Reading a nanobody interface one change at a time: a DUF3006 domain-containing protein from Chitinophaga

The target is a DUF3006 domain-containing protein from Chitinophaga, shown here as the stretch that was modelled: MEQFTLDFDLDGKGYIVVVTPQTMPDGTIYNARLEDLDIRFLPAEDGSLLPVSTTGADPRLLNAIATRILERVNAKNRGKDMGSIP

The binder is a nanobody, and its starting sequence, numbered straight along the chain, was: QVQLVESGGGLVQAGGSLRLSCAASGFTISGYSMGWYRQAPGKEREFVAAIRSNGDRAYYADSVKGRFTISRDNAKNTVYLQMNSLKPEDTAVYYCAVFPSGSSDGYNGDDYWGQGTQVTVSS

Structure prediction before any mutation:
């Protein structure tokens, strides 16, 4: 399974998040690592990602990561060719 | 026209050091986050290190933290990876990468990377 990187700002802070997909028989788990947190995201039946393995993390940060994981995954599943290099 | 050219790889004994360079052309790295990935034979490409566009934060995979240092020299349009205390497990092709910075809505697209430089660490 191939890691990917999210790079975004939230509330004026920059984040680099390394995401490690882990394919399981019942769905893919996404392990997100940022400098001081490890967050595991589990697939839900409605297609969303549910964060586990940490408490006290800012819900807005958790949502930002989950949303961006799904957007990255959905783009790859469509076989997009973005030509996104500057 | 965008091009990333990695160099500095080679054969080194365990415990040794290497410094990789990544020369960019066709764009100015100062506006982008840059990083390094590696791929060992028979394995998936894995993240090694990244440095944000403003140079204020670097991030490392757990397997290399404390041993590797990423840096950038925007004036030379170049990114570096200083690799110390090398282990045989560090043997891989190392790729420099640029992350698309225009995806503020959370979309990063595919990373762009060069053709790589081989690092071989012998015991």
């Amino acid at each position: 399974m191939e890691q990917f990187t999210l790079d975004f700002d939230l509330d004026g802070k920059g984040y680099i998040v390394v995401v490690t997909p882990q394919t399981m028989p019942d769905g893919t788990i996404y392990n997100a690592r940022l400098e001081d947190l490890d967050i595991r995201f589990l697939p839900a039946e409605d297609g969303s990602l549910l964060p586990v393995s940490t408490t006290g993390a800012d819900p807005r940060l958790l949502n930002a990561i989950a949303t961006r994981i799904l957007e990255r995954v959905n783009a790859k599943n469509r076989g997009k060719d973005m030509g996104s290099i500057p | 026209q965008v091009q990333l050219v990695e160099s500095g790889g080679g054969l080194v004994q365990a415990g040794g050091s290497l410094r990789l360079s990544c020369a960019a052309s066709g764009f100015t790295i100062s506006g982008y986050s840059m990083g390094w990935y590696r791929q060992a034979p028979g394995k998936e490409r894995e993240f090694v290190a990244a440095i944000r566009s403003n140079g204020d934060r670097a991030y490392y995979a757990d397997s290399v933290k404390g041993r590797f240092t990423i840096s950038r020299d925007n004036a030379k349009n170049t990114v570096y990876l200083q690799m110390n205390s090398l282990k045989p497990e560090d043997t891989a092709v190392y790729y420099c990468a640029v992350f698309p910075s225009g995806s503020s809505d959370g979309y990063n697209g595919d990373d762009y990377w060069g053709q790589g430089t081989q690092v071989t660490v012998s015991s």

Everything below is computed, structures and verdicts alike: a score on a predicted complex, not a laboratory assay, decides whether a change counts as better or worse.

The first candidate put tyrosine in place of Ser101 and tyrosine in place of Asp110, both in CDR3, the nanobody's long third binding loop. With the two changes applied, contact with the target was predicted to strengthen, and the pair was carried forward. Ser101 had made no steady contact, and Asp110 had only brushed the target's Arg72 and Lys76. Tyr101 packed against the target's Phe8 and Asp9 and hydrogen-bonded to Asp9, while Tyr110 packed on Lys80 and hydrogen-bonded to its backbone. The likely reason is size: two broad aromatic side chains reached surface that the smaller ones had left alone.

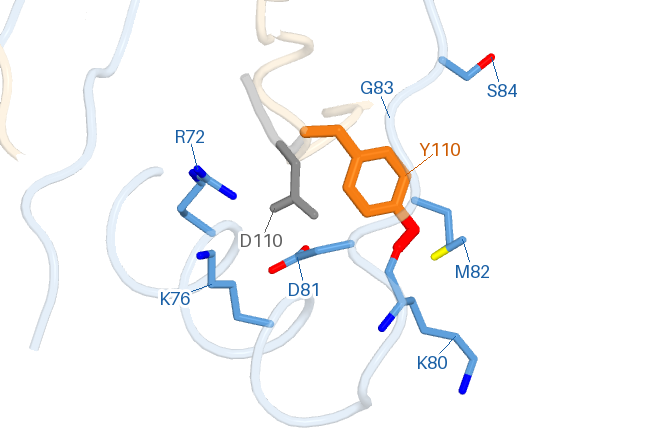
Tyrosine in place of Asp110, with the old side chain in gray, the new one in orange and target residues including Arg72, Lys76 and Lys80 in blue. Only one of the repeated predictions is pictured each time, with dashes for its possible hydrogen bonds; the discussion ignores those that don't recur across predictions.

The second candidate placed arginine for Tyr59, in CDR2, and threonine for Ser104, in CDR3. On this prediction, the two changes together would make binding weaker, so the parent sequence stayed as it was. Tyr59 had packed on the target's Ile16, and Ser104 had lightly touched Arg68 and Glu71. The model could not place either new side chain with confidence. Swapping an aromatic ring for a charged chain beside a greasy isoleucine is a plausible cause, but the threonine came along with it and cannot be ruled out.

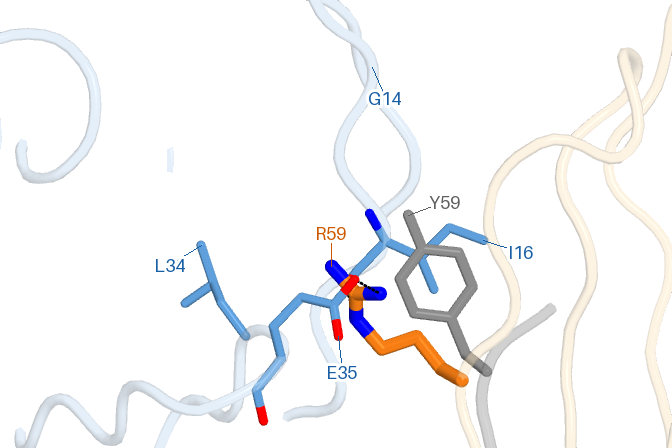
Arginine in place of Tyr59, drawn with the target's Gly14, Ile16, Leu34 and Glu35.

Next came a single change, arginine in place of Gly109 in CDR3. Predicted affinity for the target was maintained, neither clearly better nor worse, and the parent sequence was kept. Gly109 had offered only a hydrogen bond from its backbone to the target's Arg72. Arg109 kept that bond and added packing on Ala75, but it also sat close to Arg78, which carries the same positive charge. The extra packing and the repulsion may roughly have cancelled.

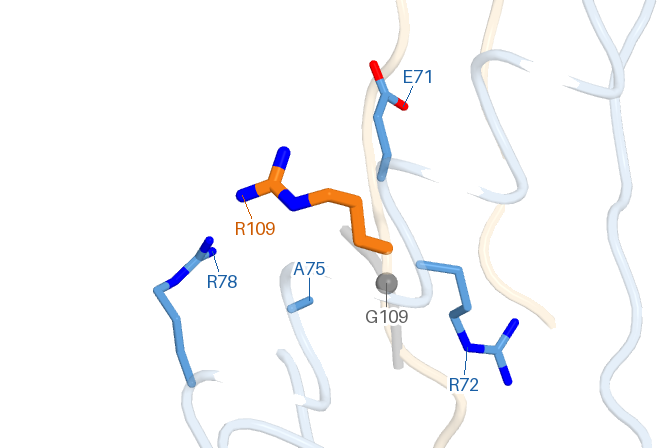
Arginine in place of Gly109, with the target's Glu71, Arg72, Ala75 and Arg78.

Another candidate combined arginine in place of Ser33, in CDR1, with phenylalanine in place of Tyr59. It seems that this pair, when placed in the parent sequence, is highly unfavorable to predicted binding, and it was dropped. Ser33 had hydrogen-bonded to the target's Asp7, and Tyr59 had packed on Ile16. Neither replacement was placed with confidence. Phenylalanine is close to tyrosine in size and shape, so the bulky arginine is the easier one to suspect, though this candidate does not separate them.

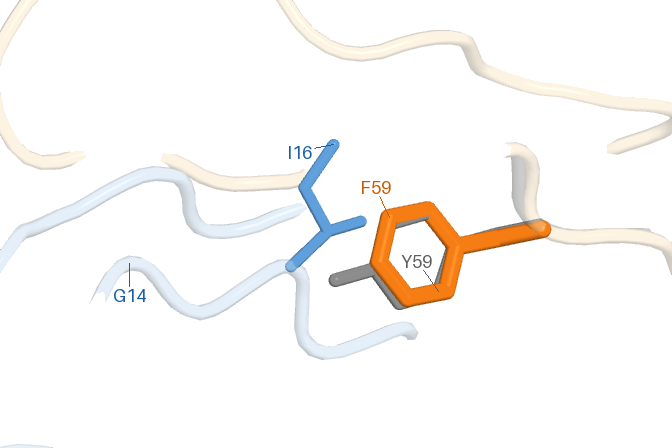
Phenylalanine in place of Tyr59, laid onto the earlier design's pose beside the target's Gly14 and Ile16.

The following candidate changed CDR3 twice, with isoleucine in place of Phe99 and glycine in place of Ser104. With both applied, contact with the target was predicted to strengthen, and they joined the parent sequence. Phe99 had packed on the target's Thr5, Asp7 and Ile16; Ile99 kept only Thr5. Gly104 still did no more than graze the helix around Arg68. The gains lay nearby: Pro100 packed on Arg72, and the backbones of Gly102 and Ser103 hydrogen-bonded to Arg68, while the binder's Tyr37 lost a hydrogen bond to the backbone of Thr5. Two smaller side chains may have given the loop room to settle.

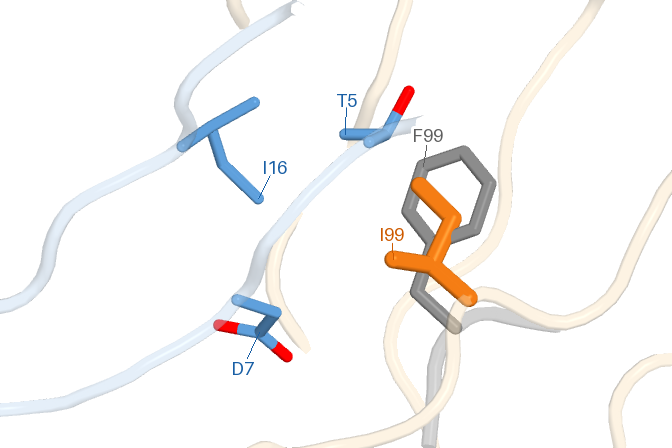
Isoleucine in place of Phe99, with the target's Thr5, Asp7 and Ile16.

Lysine in place of Pro100 and phenylalanine in place of Tyr110 were then tried together. On this prediction, the pair would make binding much weaker, so neither was kept. In the parent sequence Pro100 packed on the target's Arg72 and Tyr110 packed on Ile85. Neither new side chain had a trustworthy position. Lysine would bring a positive charge toward the positive Arg72, which may be part of the trouble, but the loss of tyrosine's hydroxyl at 110 could matter too.

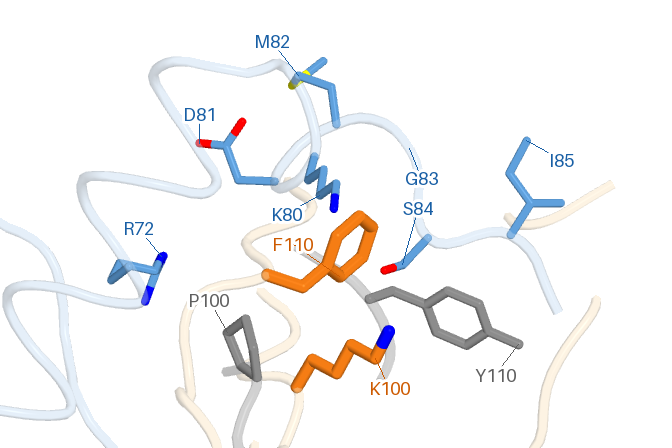
Phenylalanine in place of Tyr110 and lysine in place of Pro100, laid onto the earlier design's pose with target residues including Arg72, Lys80 and Ile85.

A single change in CDR1 followed, histidine in place of Tyr32. Predicted affinity for the target improved, and since nothing else was altered, the histidine gets the credit; it was carried forward. Tyr32 had made no steady contact, whereas His32 packed on the target's Ile85. Around Glu71, Tyr107 gained a backbone hydrogen bond and Asn108 gained packing, while Tyr107 gave up its packing on Glu71 and Arg72, and Asp105 came near Glu71 despite sharing its negative charge. The smaller ring may simply fit better against Ile85.

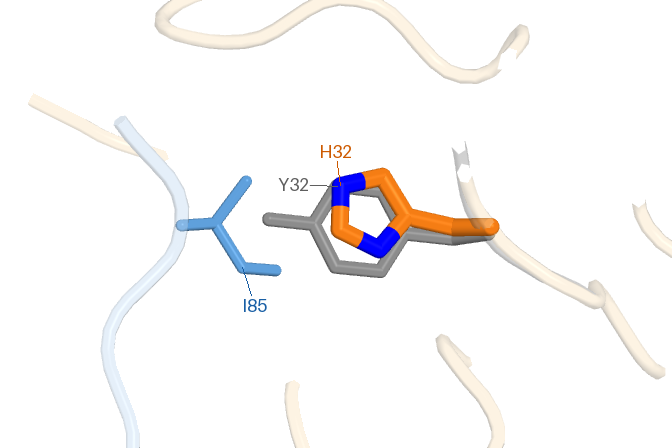
Histidine in place of Tyr32, with the target's Ile85.

The next candidate paired lysine in place of Arg52, in CDR2, with aspartate in place of Gly104. It seems that the two, when placed in the parent sequence, are unfavorable to predicted binding, and they were set aside. Lys52 kept every contact of Arg52: salt bridges with the target's Asp7 and Asp9 and packing on Gly14 and Ile16. It even added a hydrogen bond to the backbone of Phe8. Asp104 formed a salt bridge with Arg68, but the backbone hydrogen bonds from residues 104 and 105 to Glu71, and from Ser103 to Arg68, disappeared. A new negative charge close to Glu71 may have been unwelcome.

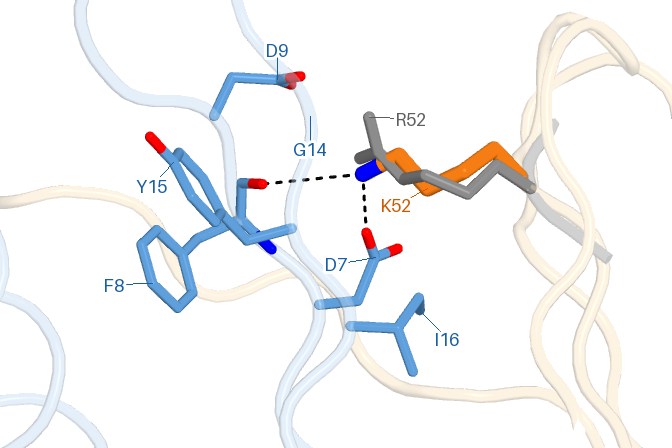
Lysine in place of Arg52, with the target's Asp7, Phe8, Asp9, Gly14, Tyr15 and Ile16.

Threonine in place of Tyr107, in CDR3, was tested alone. With it applied, contact with the target was predicted to persist at about the same strength, and the tyrosine stayed. Yet the contact list shrank. Tyr107 had packed on the target's Met82, hydrogen-bonded to the backbones of Met82 and Ser84, and bonded through its own backbone to Glu71; Thr107 only skimmed Glu71. Packing by Asn108 on Glu71 and by Tyr112 on Ile85 also went. The contacts do not explain why so much could be lost at so little predicted cost.

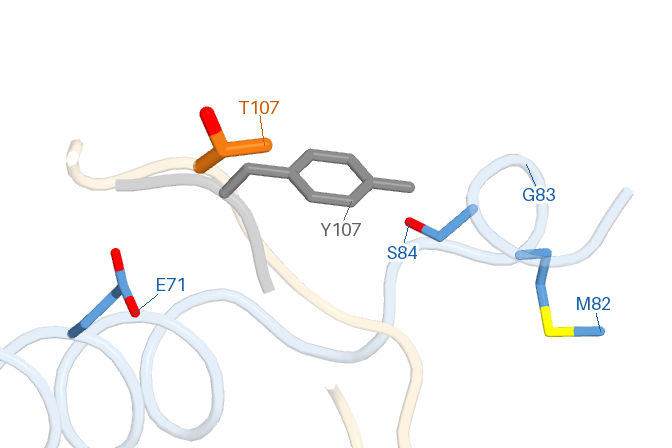
Threonine in place of Tyr107, with the target's Glu71, Met82, Gly83 and Ser84.

Asparagine in place of Ile99 and threonine in place of Tyr110 came next, as a pair. On this prediction, they would make binding much weaker, and the parent sequence was left alone. Ile99 had packed on the target's Thr5, while Tyr110 was at this stage only skirting Asp81 and Gly83. Neither replacement was confidently positioned. Both put a smaller or more polar side chain where a larger, greasier one had been, which may be why the interface suffered, but their shares cannot be told apart.

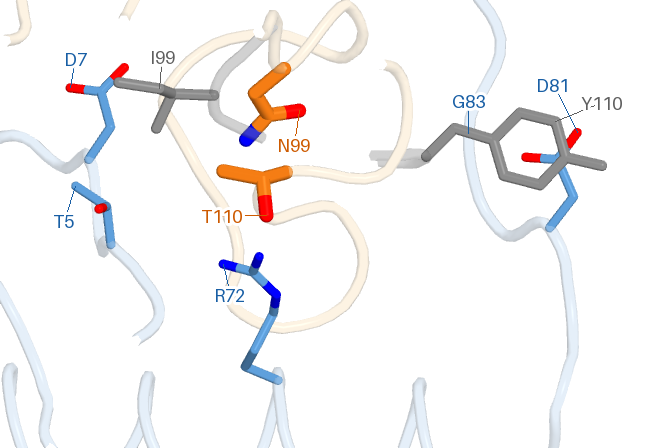
Threonine in place of Tyr110 and asparagine in place of Ile99, laid onto the earlier design's pose with target residues including Thr5, Asp7 and Asp81.

Two CDR3 glycines were then filled in: leucine in place of Gly102 and tyrosine in place of Gly109. Predicted affinity for the target improved, and both were carried forward. Leu102 kept the backbone hydrogen bonds of Gly102 to the target's Asp7 and Arg68, and added packing on Leu6, Arg68 and Glu71. Tyr109, where glycine had barely reached Gly83, packed on Arg72 and Ala75, hydrogen-bonded to Arg72, and paired backbone to backbone with Gly83. His32 and Tyr110 also gained contact with Pro86, while a few backbone bonds to Glu71 were lost. Side chains where there had been none probably covered more of the helix.

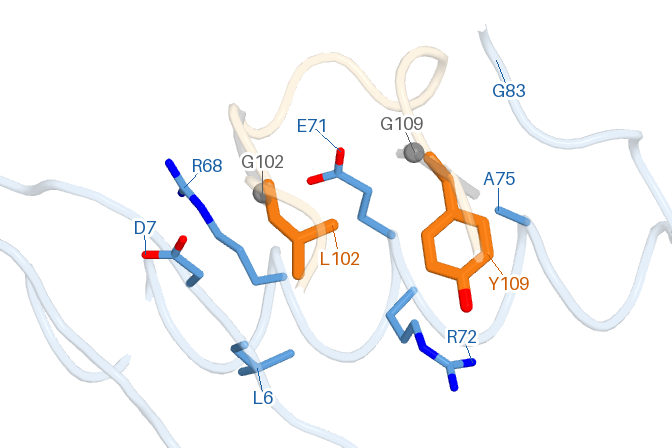
Leucine in place of Gly102 and tyrosine in place of Gly109, with target residues including Leu6, Arg68, Glu71, Arg72 and Ala75.

Histidine in place of Ser33 was tried on its own. It seems that this change, when placed in the parent sequence, is highly unfavorable to predicted binding, and serine was retained. Ser33 had hydrogen-bonded to the target's Asp7, and His33 had no reliable placement. With no second change to share the blame, the result points to position 33 itself. Histidine is much larger than serine, so lack of space is a reasonable guess, and one that would also fit the earlier arginine.

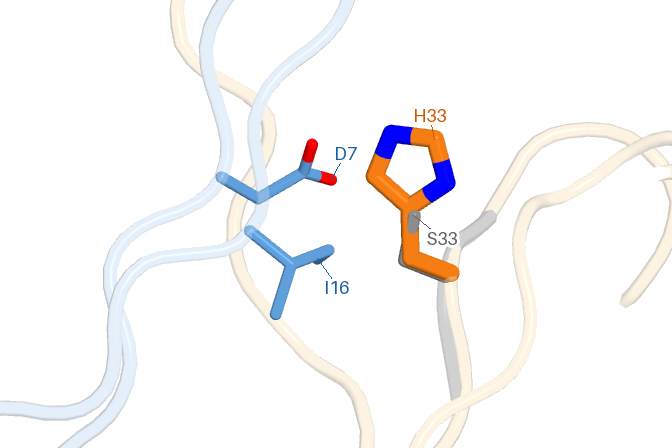
Histidine in place of Ser33, laid onto the earlier design's pose with the target's Asp7 and Ile16.

Aspartate in place of Gly104 returned, this time beside asparagine in place of Tyr110. With the two applied, contact with the target was predicted to weaken greatly, and they were rejected. Asp104 again traded a backbone hydrogen bond to the target's Glu71 for a salt bridge with Arg68. Tyr110 had packed on Ile85 and Pro86, and Asn110 held no steady contact. Phe27 and His32 lost their grip on Ile85 as well, and His32 its hydrogen bond to the backbone of Pro86. A small polar side chain is a poor substitute for an aromatic ring there, though the aspartate may have contributed.

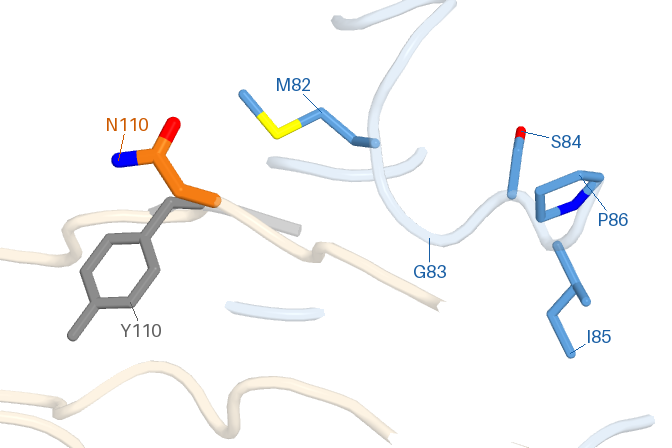
Asparagine in place of Tyr110, with the target's Met82, Gly83, Ser84, Ile85 and Pro86.

Lysine in place of Arg52 also came back, now with threonine in place of Gly55, another CDR2 position. On this prediction, the pair would make binding stronger, and it entered the parent sequence. Lys52 reproduced all of Arg52's contacts: salt bridges with the target's Asp7 and Asp9, a hydrogen bond to the backbone of Phe8, and packing on Gly14 and Ile16. Thr55, like Gly55, touched nothing steadily. The one gain was packing by Ser33 on Asp7, so the contacts say little about where the improvement came from.

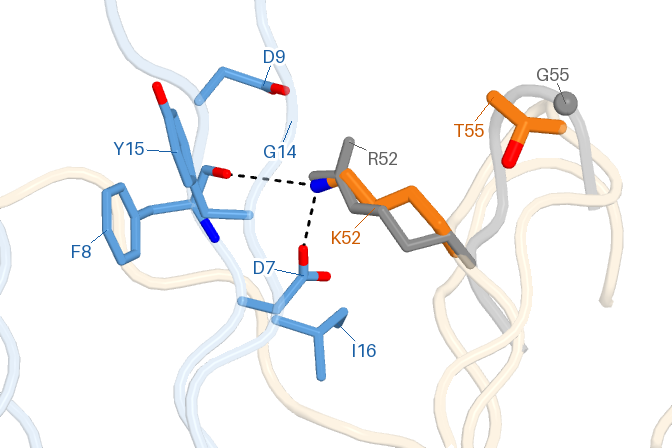
Lysine in place of Arg52 and threonine in place of Gly55, with target residues including Asp7, Phe8, Asp9 and Ile16.

A candidate with leucine in place of both Ile99 and Pro100 followed. Predicted affinity for the target worsened, and the parent sequence stood. Leu99 merely grazed the target's Thr5, where Ile99 had packed, while Leu100 gained packing on Arg72. Phe47 and Ala50 picked up contacts with Thr5 and Ile16, but His32 lost its packing on Pro86, Ser33 its packing on Asp7, and Tyr101 its hydrogen bond to the backbone of Asp9. Leucine matches isoleucine in size but not in shape, which may be enough to disturb the fit.

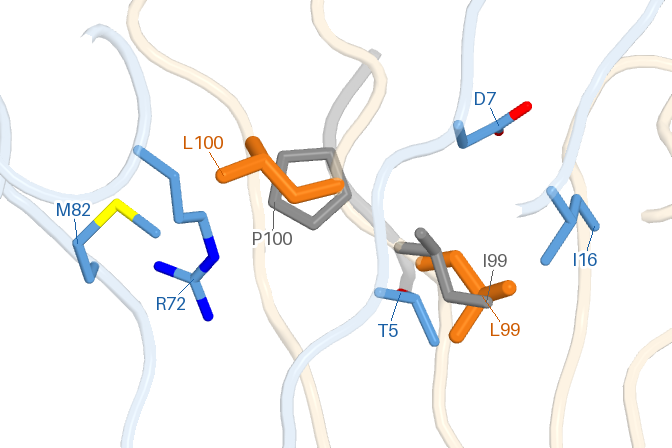
Leucine in place of Ile99 and of Pro100, with the target's Thr5, Asp7, Ile16, Arg72 and Met82.

Tryptophan in place of Tyr101 was joined by glutamate in place of Ser103. It seems that the pair, when placed in the parent sequence, is unfavorable to predicted binding, and it was not kept. Trp101 still packed on the target's Asp7, Phe8 and Asp9, but both of Tyr101's hydrogen bonds, to the side chain and the backbone of Asp9, were gone. Glu103 kept the backbone hydrogen bond to Arg68 and gained nothing from its charge. The lost hydrogen bonds may account for the drop, though glutamate was present too.

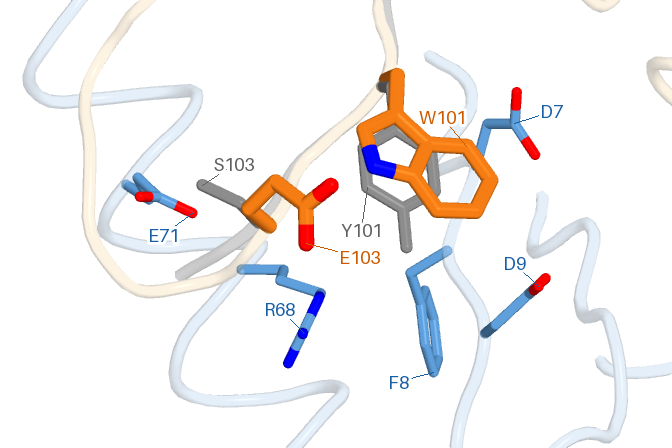
Tryptophan in place of Tyr101 and glutamate in place of Ser103, with the target's Asp7, Phe8, Asp9, Arg68 and Glu71.

Phenylalanine then replaced both Tyr109 and Tyr110. With these changes, contact with the target was predicted to weaken, and the tyrosines remained. Tyr109 had hydrogen-bonded to the target's Arg72 and packed on Arg72, Ala75 and Met82; Phe109 packed on Pro86 instead. Phe110 moved from Ser84, Ile85 and Pro86 to Lys80, Asp81 and Met82. Asp111 gained a salt bridge with Arg72, but His32 lost its hydrogen bond to the backbone of Pro86. Phenylalanine lacks tyrosine's hydroxyl, so the aromatic ring alone may not be enough.

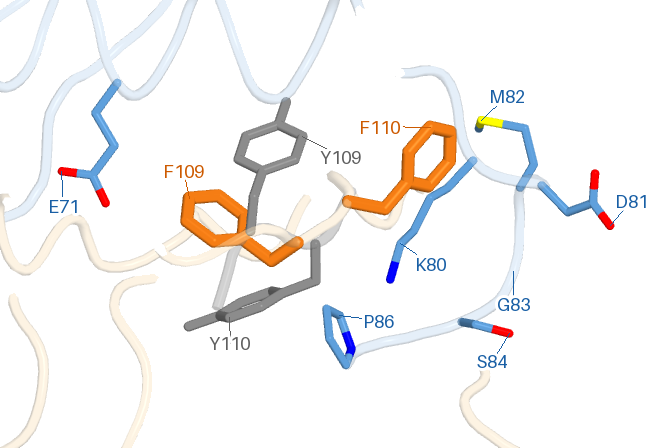
Phenylalanine in place of Tyr110 and of Tyr109, with target residues including Glu71, Lys80, Met82 and Pro86.

Finally, lysine in place of Tyr101 was combined with serine in place of Gly104. On this prediction, the two would make binding weaker, and neither was adopted. Lys101 made a salt bridge with the target's Asp9 and still packed on Asp7 and Phe8, but it lost Tyr101's hydrogen bonds and its packing on Asp9. Ser104 lost the backbone hydrogen bond to Glu71, and Leu102 let go of Leu6 and Glu71. A well-matched charge apparently did not make up for these losses, whichever change caused them.

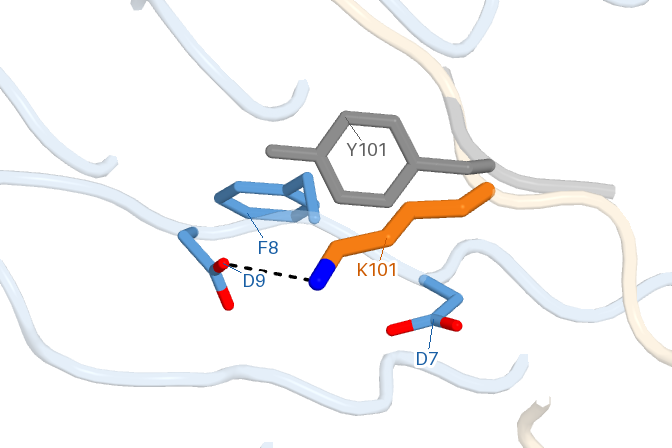
Lysine in place of Tyr101, with the target's Asp7, Phe8 and Asp9.

The best design overall is therefore the one that took in Lys52 and Thr55, and it was predicted to be far better than the start. It carries His32, Lys52, Thr55, Ile99, Tyr101, Leu102, Gly104, Tyr109 and Tyr110: QVQLVESGGGLVQAGGSLRLSCAASGFTISGHSMGWYRQAPGKEREFVAAIKSNTDRAYYADSVKGRFTISRDNAKNTVYLQMNSLKPEDTAVYYCAVIPYLSGDGYNYYDYWGQGTQVTVSS

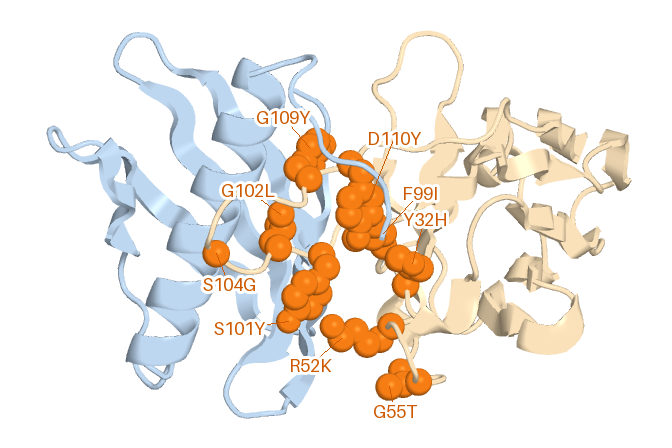
The whole final complex, with the target in pale blue, the binder in pale orange and the side chains that differ from the start as orange spheres.

What does this target want from a binder? The predictions favor a CDR3 that is aromatic at its contact points. Tyrosine is the choice at 101, beside the target's Phe8 and Asp9, and at 109 and 110, against Arg72 and the tail around Ile85 and Pro86. Every replacement tried for Tyr101 or Tyr110 lost, even phenylalanine at 110, though always alongside another change. Between them, position 99 favors isoleucine near Thr5, and leucine at 102 suits the greasy patch by Leu6. Position 104 seems best left as glycine: aspartate and serine both appeared only in losing pairs.

In CDR1, the clearest lessons come from changes made alone. Serine at 33, next to Asp7, should stay small, and histidine at 32 is favored against Ile85. In CDR2, position 52 needs a positive charge for Asp7 and Asp9; lysine keeps arginine's contacts, but it appeared in one winning and one losing pair, so its own effect is unsettled. Tyrosine at 59 looks worth keeping beside Ile16. Position 107 tolerated threonine, so it may have room for change.

The things to avoid are bulk at 33, small polar side chains at 99 or 110, and added positive charge facing the helix's arginines, which brought no gain at 109 and appeared in a heavily losing pair at 100. A new salt bridge is no guarantee either: those formed by Asp104 and Lys101 both came in candidates predicted to bind less well.